Interviewer: The starting design is a nanobody against the LTD domain of Drosophila melanogaster Lamin-C.

Target: SEYSVNAAAKGDLEIIEADVEGRFIKLHNKGTEEINLTGWQLTRIAGDEELAFKFSRGSKVLGGASVTIWSVDAGTAHDPPNNLVMKKKWPVANSMRSVLANADKEDVASYDRVR

Nanobody: QVQLVETGGGLVQPGGSLRLSCTASGFFFGYYVLNWVRQAPGKGLEWLSGIDNNLGIPYYADSVKGRFTISRDNAKNTLYLQMNSLQPDDTAVYFCAKHKSLIPKDIGDIDAMDYWGQGTQVTVSS

Predicted structure:
């Protein structure tokens, strides 16, 4: 299938993968310093469906590390800080948009898959 | 930080026109429905218009349909409201506001908006 992928980041934390079958979204910290994710939010739009995952207190990603947010049915164990399993499934559609917002509700990263 | 700043208000005679601008930062402007809302002296908030984040489909309250035109320039992170045929009862503080949701739902619902500008005063008087 033919897709265009468009990604952006305002800081060191990037959305580097957003699984087309909705099994996960993966973030990567390209910097050297740990990022506190408490109160940050990752939102996926797929068609008319919108799902937000809010990072709980204590969430973090070390410099150079990744954090993956898995759908409930992906078969992965919840293993903070790097593997977080949410209680729902990431919605899927032909066009999908993922947006990461910091604790102050500022958009800081995006990952679009558009047909 | 999320920020919205309205400009373009002022004093105008009945029948006149004004164009309001709202510049935005702190969010991916093109991803959100954006709105104009006003508050006349001693009154509550009145939603006037919104514009969606996909095809730029405009929505209008019946009270302003035909007189006001909403538009957006995503390259400049700027929302506009062209107001024509202004009358004294259009006197109000005009706010721009950002929708919470990334999809165009709850259009016209004040509670669907999470960030607001400080407003710009429009006064219509002879």
């Amino acid at each position: 299938s033919e897709y265009s992928v468009n990604a952006a980041a305002k800081g060191d934390l990037e959305i580097i993968e957003a699984d087309v079958e909705g099994r996960f979204i993966k973030l990567h910290n390209k910097g050297t310093e740990e990022i506190n994710l408490t109160g940050w939010q990752l939102t996926r739009i797929a068609g008319d469906e919108e799902l937000a995952f809010k990072f709980s207190r204590g969430s973090k990603v070390l410099g150079g590390a990744s954090v993956t947010i898995w759908s409930v049915d992906a078969g992965t164990a919840h293993d903070p800080p790097n593997n977080l399993v949410m209680k729902k499934k990431w919605p899927v559609a032909n066009s999908m948009r993922s947006v990461l917002a910091n604790a102050d509700k500022e958009d800081v990263a995006s990952y679009d898959r558009v047909r | 930080q999320v920020q919205l700043v309205e400009t373009g208000g002022g004093l105008v005679q009945p029948g006149g026109s004004l164009r309001l601008s709202c510049t935005a930062s702190g969010f991916f402007f093109g991803y959100y429905v954006l709105n104009w809302v006003r508050q006349a002296p001693g009154k509550g908030l009145e939603w006037l218009s919104g514009i969606d984040n996909n095809l730029g489909i405009p929505y209008y309250a019946d009270s302003v349909k035909g007189r006001f035109t909403i538009s957006r320039d995503n390259a400049k992170n700027t929302l506009y409201l062209q107001m024509n045929s202004l009358q004294p009862d259009d006197t109000a503080v005009y706010f721009c506001a950002k929708h919470k949701s990334l999809i165009p739902k709850d259009i016209g619902d004040i509670d669907a908006m999470d960030y607001w500008g400080q407003g710009t005063q429009v006064t219509v008087s002879s």

How does it sit?

Designer: All structures and binding effects here are computed, not measured. Numbering is sequential along each chain, with no antibody scheme. The binder's CDR1 lays aromatic rings across the target's R97, V99 and D107 to S110, while CDR3 reaches the target's T43, I45 and E50. Each variant is compared with the baseline, the best design so far.

Interviewer: What happens with Y31F, N54E and I103L?

Designer: In CDR1, Y31 rests on target R97, V99 and S110 and hydrogen-bonds to D112. CDR2's N54 has no stable contact, and CDR3's I103 meets target I45. The predicted effect is negative. No reliable pose emerges to explain it.

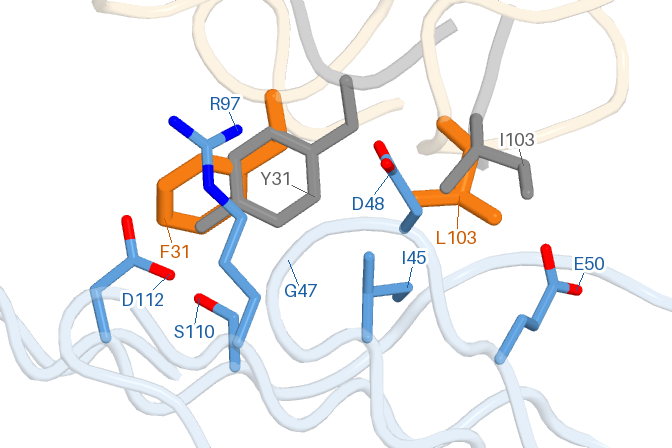
Y31F and I103L by target I45, R97 and D112, with old side chains gray, new ones orange and target residues blue. Only one of the repeated predictions is pictured each time, with dashes for its possible hydrogen bonds; a bond that most other predictions lack is treated as absent in the text.

Interviewer: And Y31F alone?

Designer: That removes the hydroxyl bonded to target D112. By the model, the variant is probably less likely to bind. The lost bond may matter here, but the pose is uncertain.

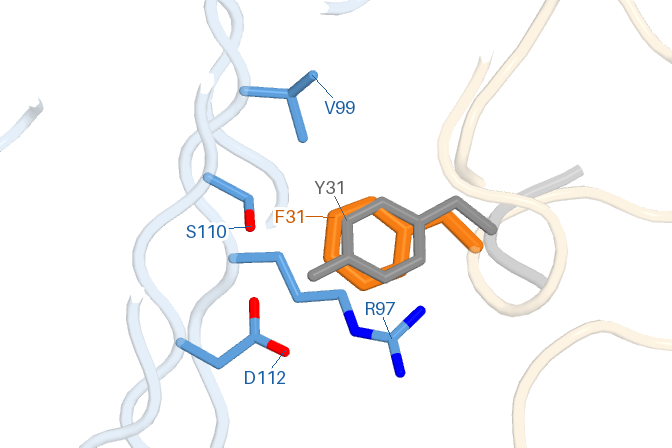
Y31F with target R97, V99, S110 and D112.

Interviewer: What about I103L alone, against target I45?

Designer: Predicted binding is about unchanged, so the baseline stays. Leucine's contacts cannot be placed reliably.

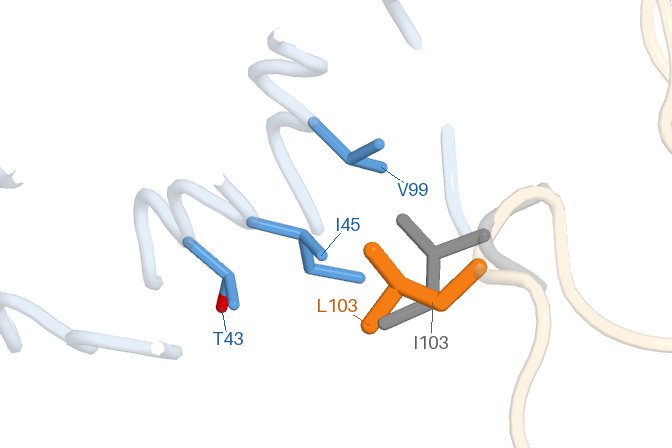
I103L near target T43, I45 and V99, with the old binder overlaid on the new pose.

Interviewer: How do Y31D and S101R fare?

Designer: They replace the ring on target R97 and V99 and a CDR3 serine hydrogen-bonded to target E50. The variant is predicted to bind more weakly, with no settled pose. Losing the ring may contribute.

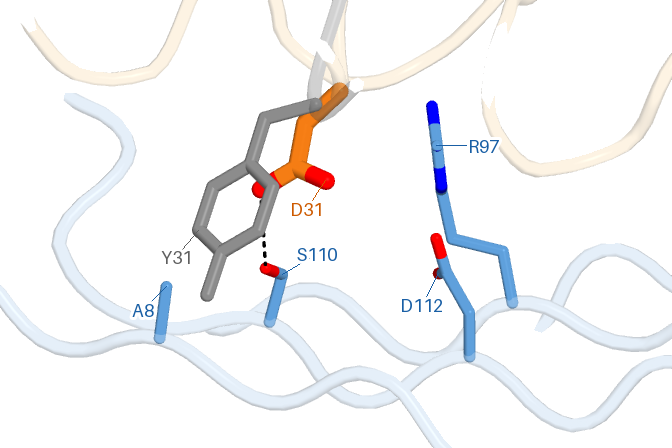
Y31D near target R97, S110 and D112, with the old binder overlaid on the new pose.

Interviewer: And L102N?

Designer: L102, in CDR3, lies against target T43 and I45, its backbone bonded to E50. The model makes this variant less likely to bind. Its placement is unclear, but polar asparagine presumably suits that patch poorly.

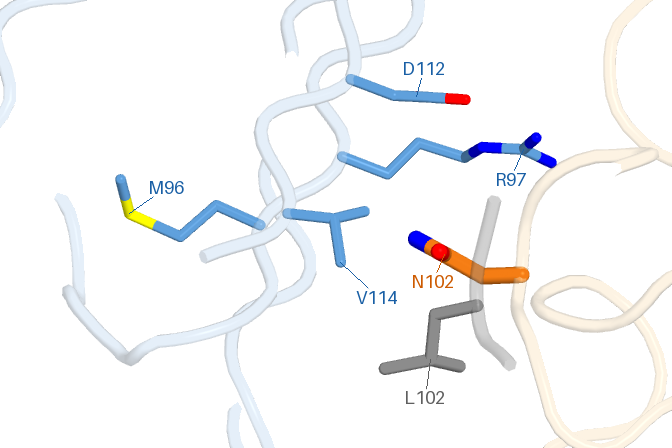
L102N near target M96, R97 and V114, with the old binder overlaid on the new pose.

Interviewer: What about Y31F and N54E with L55D?

Designer: Of the old residues, only Y31 steadily touches the target. The predicted effect is strongly positive, and this becomes the baseline. F31 keeps the ring's packing, E54 forms a salt bridge with target R97 despite nearby acidic D112, and binder I103 gains target D48. The bridge plausibly helps, yet Y31F and N54E also appear in the unfavorable variant with I103L. D55 has no stable contact to explain the difference.

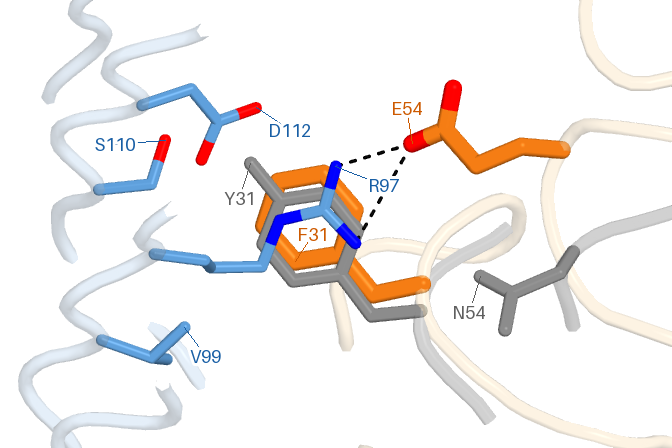
Y31F and N54E with target R97, V99 and D112.

Interviewer: From there, F31V, S101K and I103G?

Designer: F31 covers target R97, V99 and S110, S101 bonds to target E50, and I103 touches target I45 and D48. Much weaker binding is predicted, without a dependable pose. Shrinking two hydrophobic side chains may remove too much packing.

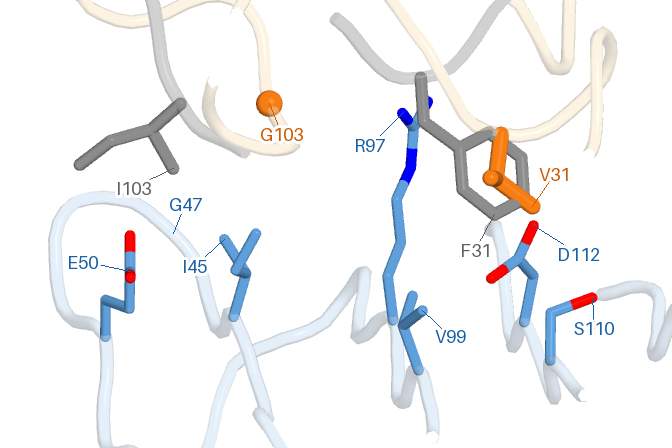
F31V and I103G with target I45, E50, R97 and V99.

Interviewer: What do F28R, S101N and Y115M do?

Designer: F28 spans target K10, V99 and D107 to S110. S101 bonds to target E50, and Y115 grazes target D104 and K105. This variant is far less likely to bind, by the model. Its pose is unresolved; losing F28's broad contact is one possible cause.

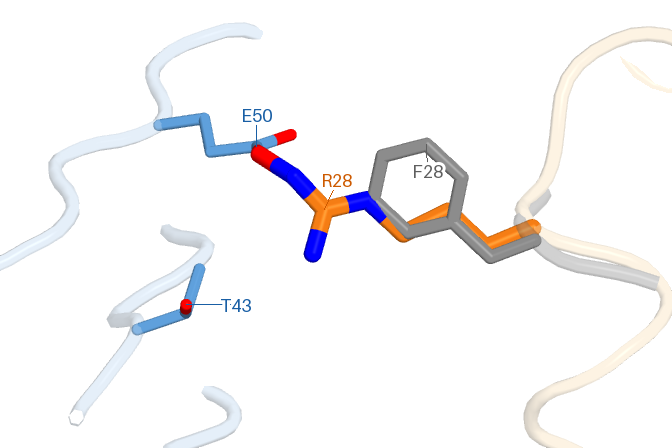
F28R near target T43 and E50, with the old binder overlaid on the new pose.

Interviewer: And D52T?

Designer: D52, in CDR2, makes no lasting target contact. The variant is predicted to bind more tightly and becomes the baseline. T52 makes none either, so contacts don't explain the gain. An effect on loop shape or local charge is conceivable.

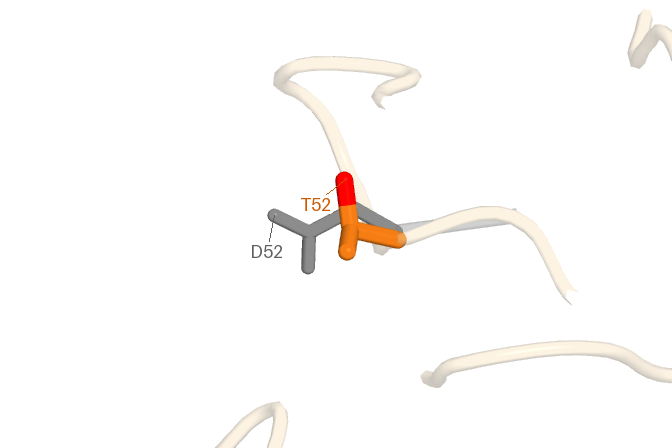
D52T, with no target residue close enough to draw.

Interviewer: How about F31Y, E54S and I110L?

Designer: F31 and E54 both engage target R97, while the binder's I110, in CDR3, has no stable contact. The predicted effect is strongly negative. Y31 hydrogen-bonds to target S110 and D112, but S54 only brushes R97, and binder I103 loses target D48, E49 and E50. The new bonds apparently cannot replace the salt bridge and packing.

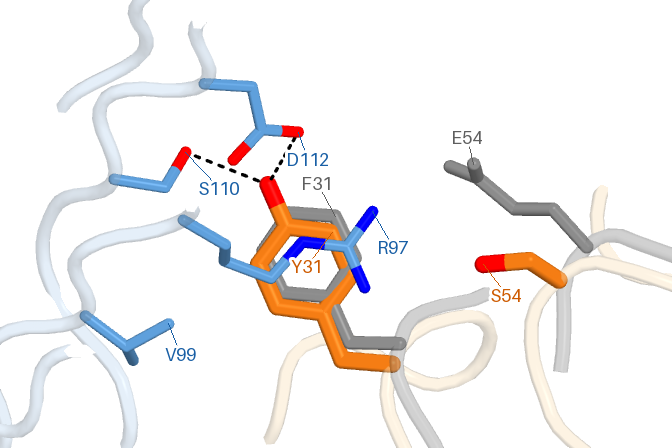
F31Y and E54S with target R97, S110 and D112.

Interviewer: What about F27Y, F28T and S101N?

Designer: F27 leans on target D107, beside F28's broad patch, and S101 bonds to target E50. The model expects much weaker binding and gives no trustworthy pose. Threonine may be too small to stand in for F28, though no substitution is isolated.

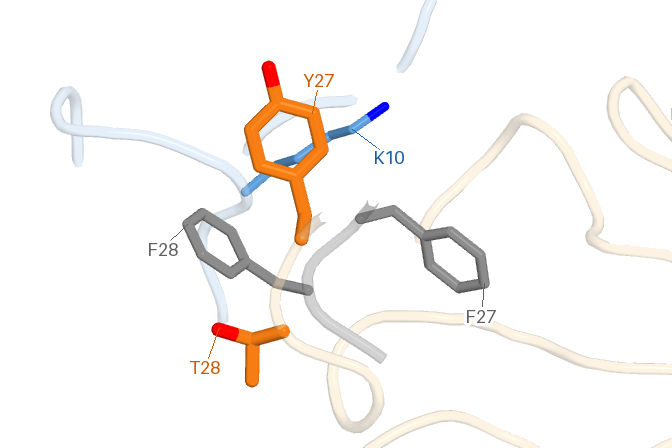
F28T and F27Y near target K10, with the old binder overlaid on the new pose.

Interviewer: And F31Y and I110L with E54N?

Designer: Again this alters the ring and the acid at target R97, plus a noncontacting residue. By the model, binding is far less likely. Y31 bonds to target S110 and D112, and the binder's backbone gains bonds to target R97 and E50, but N54 hardly reaches R97. Both neutral replacements lose the bridge, suggesting that the charge matters, although both come with the same companion substitutions.

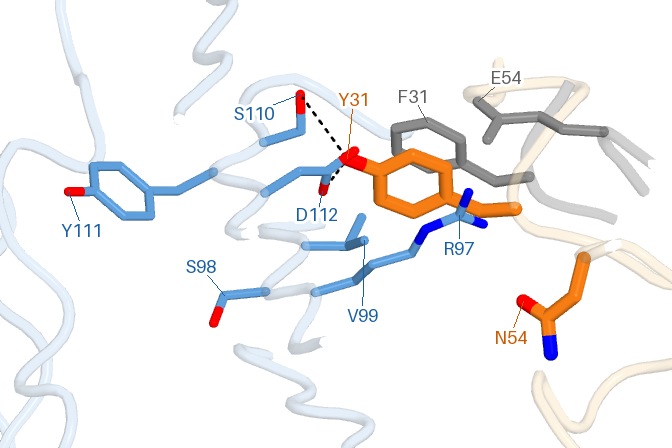
F31Y and E54N with target R97, S110 and D112.

Interviewer: What follows from F27Q, F28V and F31S?

Designer: These rings cover the target from D107 across V99 to R97. The predicted effect is large and negative. No clear pose remains, plausibly because so much aromatic surface goes at once.

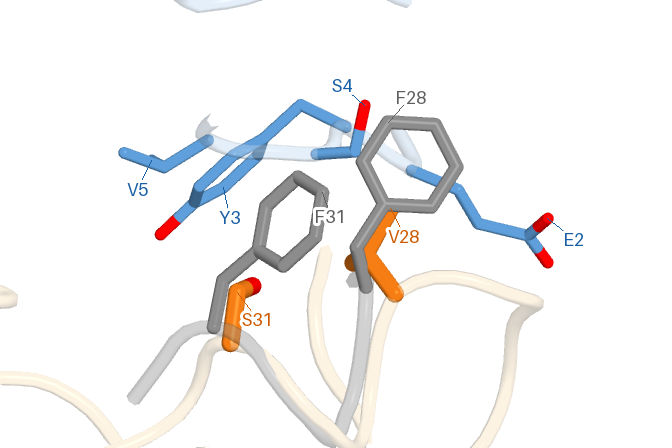
F28V and F31S near target E2 to V5, with the old binder overlaid on the new pose.

Interviewer: And G26K with I103H?

Designer: G26 bonds backbone to backbone with target D107, and I103 touches target I45 and D48 to E50. The predicted effect is roughly neutral, so neither is kept. K26 retains the backbone bond and meets target E106. H103 keeps target I45 and hydrogen-bonds to D48, but loses E49 and E50. Gains and losses may cancel.

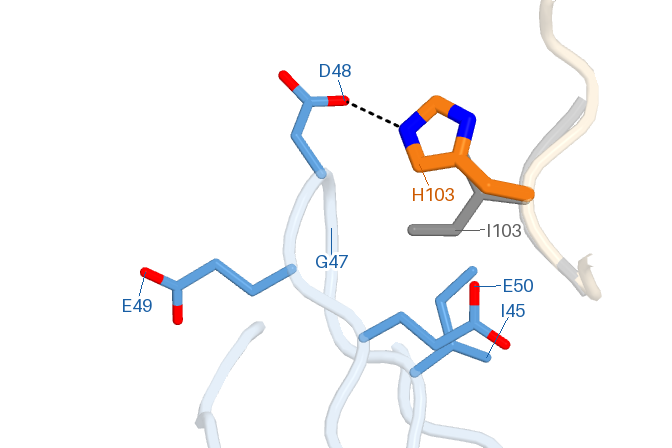
I103H with target I45, D48, E49 and E50.

Interviewer: What about I103L with I110L?

Designer: I103 has those same contacts, and the binder's I110 still has no steady partner. Slightly tighter binding is predicted, and both substitutions join the baseline. L103 touches target I45, D48 and E50, while L110 gains no contact, leaving the small improvement unexplained.

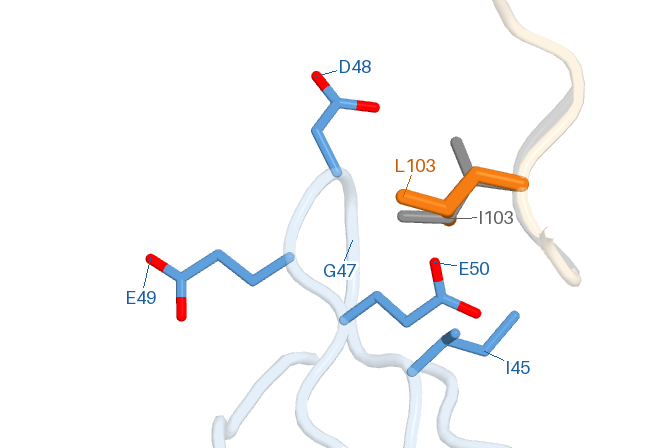
I103L with target I45, D48 and E50.

Interviewer: How do S101R and L103Q fare?

Designer: S101 bonds to target E50, which L103 touches along with I45 and D48. The variant is predicted to bind far more weakly. R101 does form a salt bridge with E50, and Q103 bonds to the target backbone at G47 and D48. However, binder V2 and F27 lose target E106 and D107, and binder E54 sits near acidic target D112. Attractive local bonds may come at the price of shifting the wider interface.

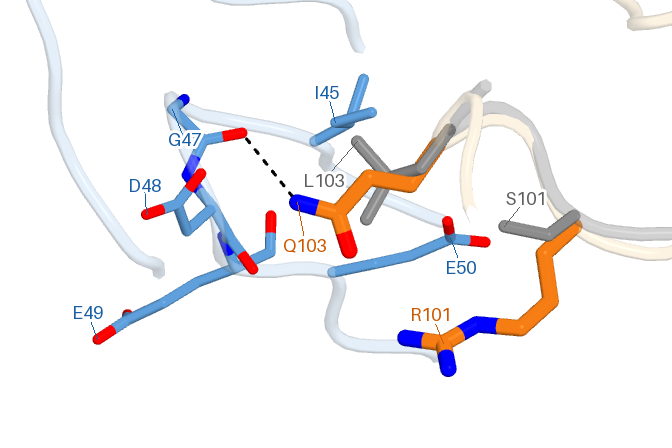
L103Q and S101R with target I45, G47, D48 and E50.

Interviewer: And F28R with Y115D?

Designer: F28 covers its patch around target V99, and Y115 rests on target K105. The model finds binding much less likely and leaves the pose undetermined. Flexible, charged arginine probably replaces the ring poorly, though Y115D may contribute.

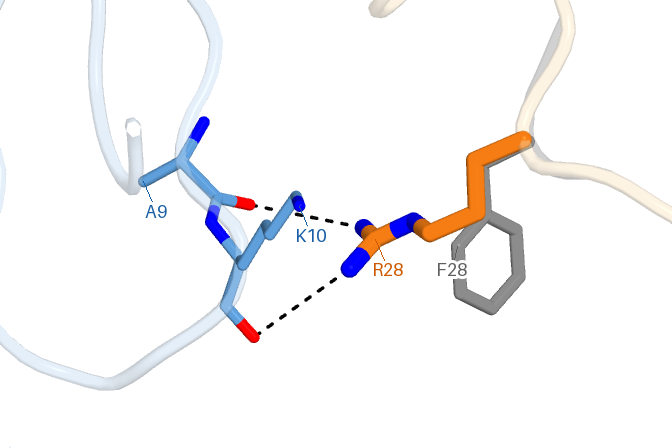
F28R near target A9 and K10, with the old binder overlaid on the new pose.

Interviewer: What does L102K do?

Designer: L102 now sits on target T43, I45 and V99. The predicted effect is negative. Lysine keeps I45, V99 and the backbone bond to target E50, but loses T43. The binder's E54 bridge also goes, as do F27's contact with target D107 and L103's with I45. Together with L102N, this suggests the site prefers a nonpolar side chain.

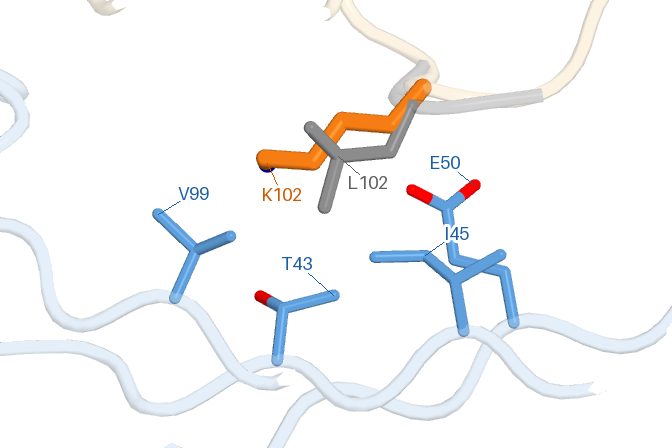
L102K with target T43, I45, E50 and V99.

Interviewer: And F27W with F28Q?

Designer: Both old rings touch target D107, with F28 extending to K10 and V99. Binding is expected to be much weaker, and no firm pose appears. Losing F28 could explain it, as could tryptophan's bulk.

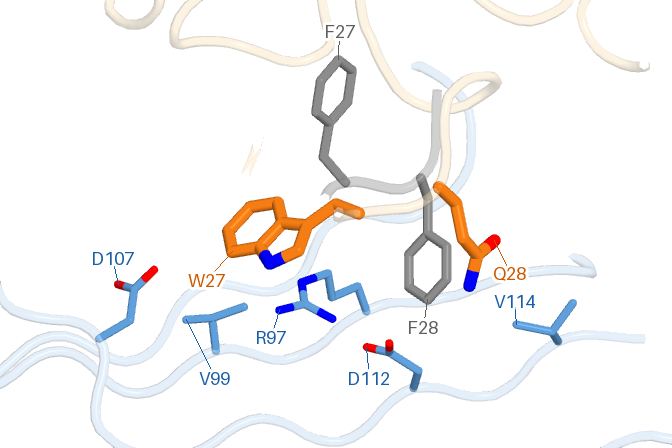
F28Q and F27W near target R97, V99 and D107, with the old binder overlaid on the new pose.

Interviewer: Which design comes out best overall?

Designer: The one carrying Y31F, D52T, N54E, L55D, I103L and I110L. It has a confidently modelled interface and is predicted to bind far more tightly than the start.

Sequence: QVQLVETGGGLVQPGGSLRLSCTASGFFFGFYVLNWVRQAPGKGLEWLSGITNEDGIPYYADSVKGRFTISRDNAKNTLYLQMNSLQPDDTAVYFCAKHKSLLPKDIGDLDAMDYWGQGTQVTVSS

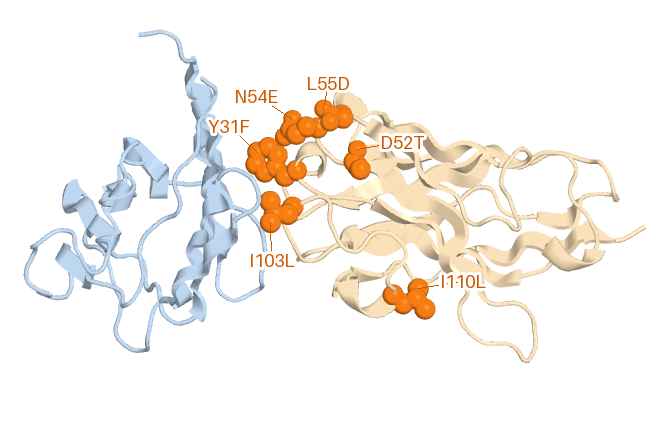
The final complex, with target pale blue, binder pale orange and side chains that differ from the start as orange spheres.

Interviewer: What does this target want from a binder?

Designer: The predictions favor an aromatic CDR1: F28 across the target's K10, V99 and D107 to S110, F31 over target R97 and V99, and F27 and Y32 at target D107. In CDR2 they favor E54 paired with target R97, and threonine over aspartate at 52. In CDR3 they favor small S101 bonded to target E50, with leucines at 102 and 103 against target I45, position 103 being the more tolerant.

They argue against polar or charged residues at binder position 102. Every variant replacing binder F28, E54 or S101 is also predicted to bind more weakly, though always alongside other substitutions. Avoid adding hydrogen bonds or salt bridges at the expense of the existing packing.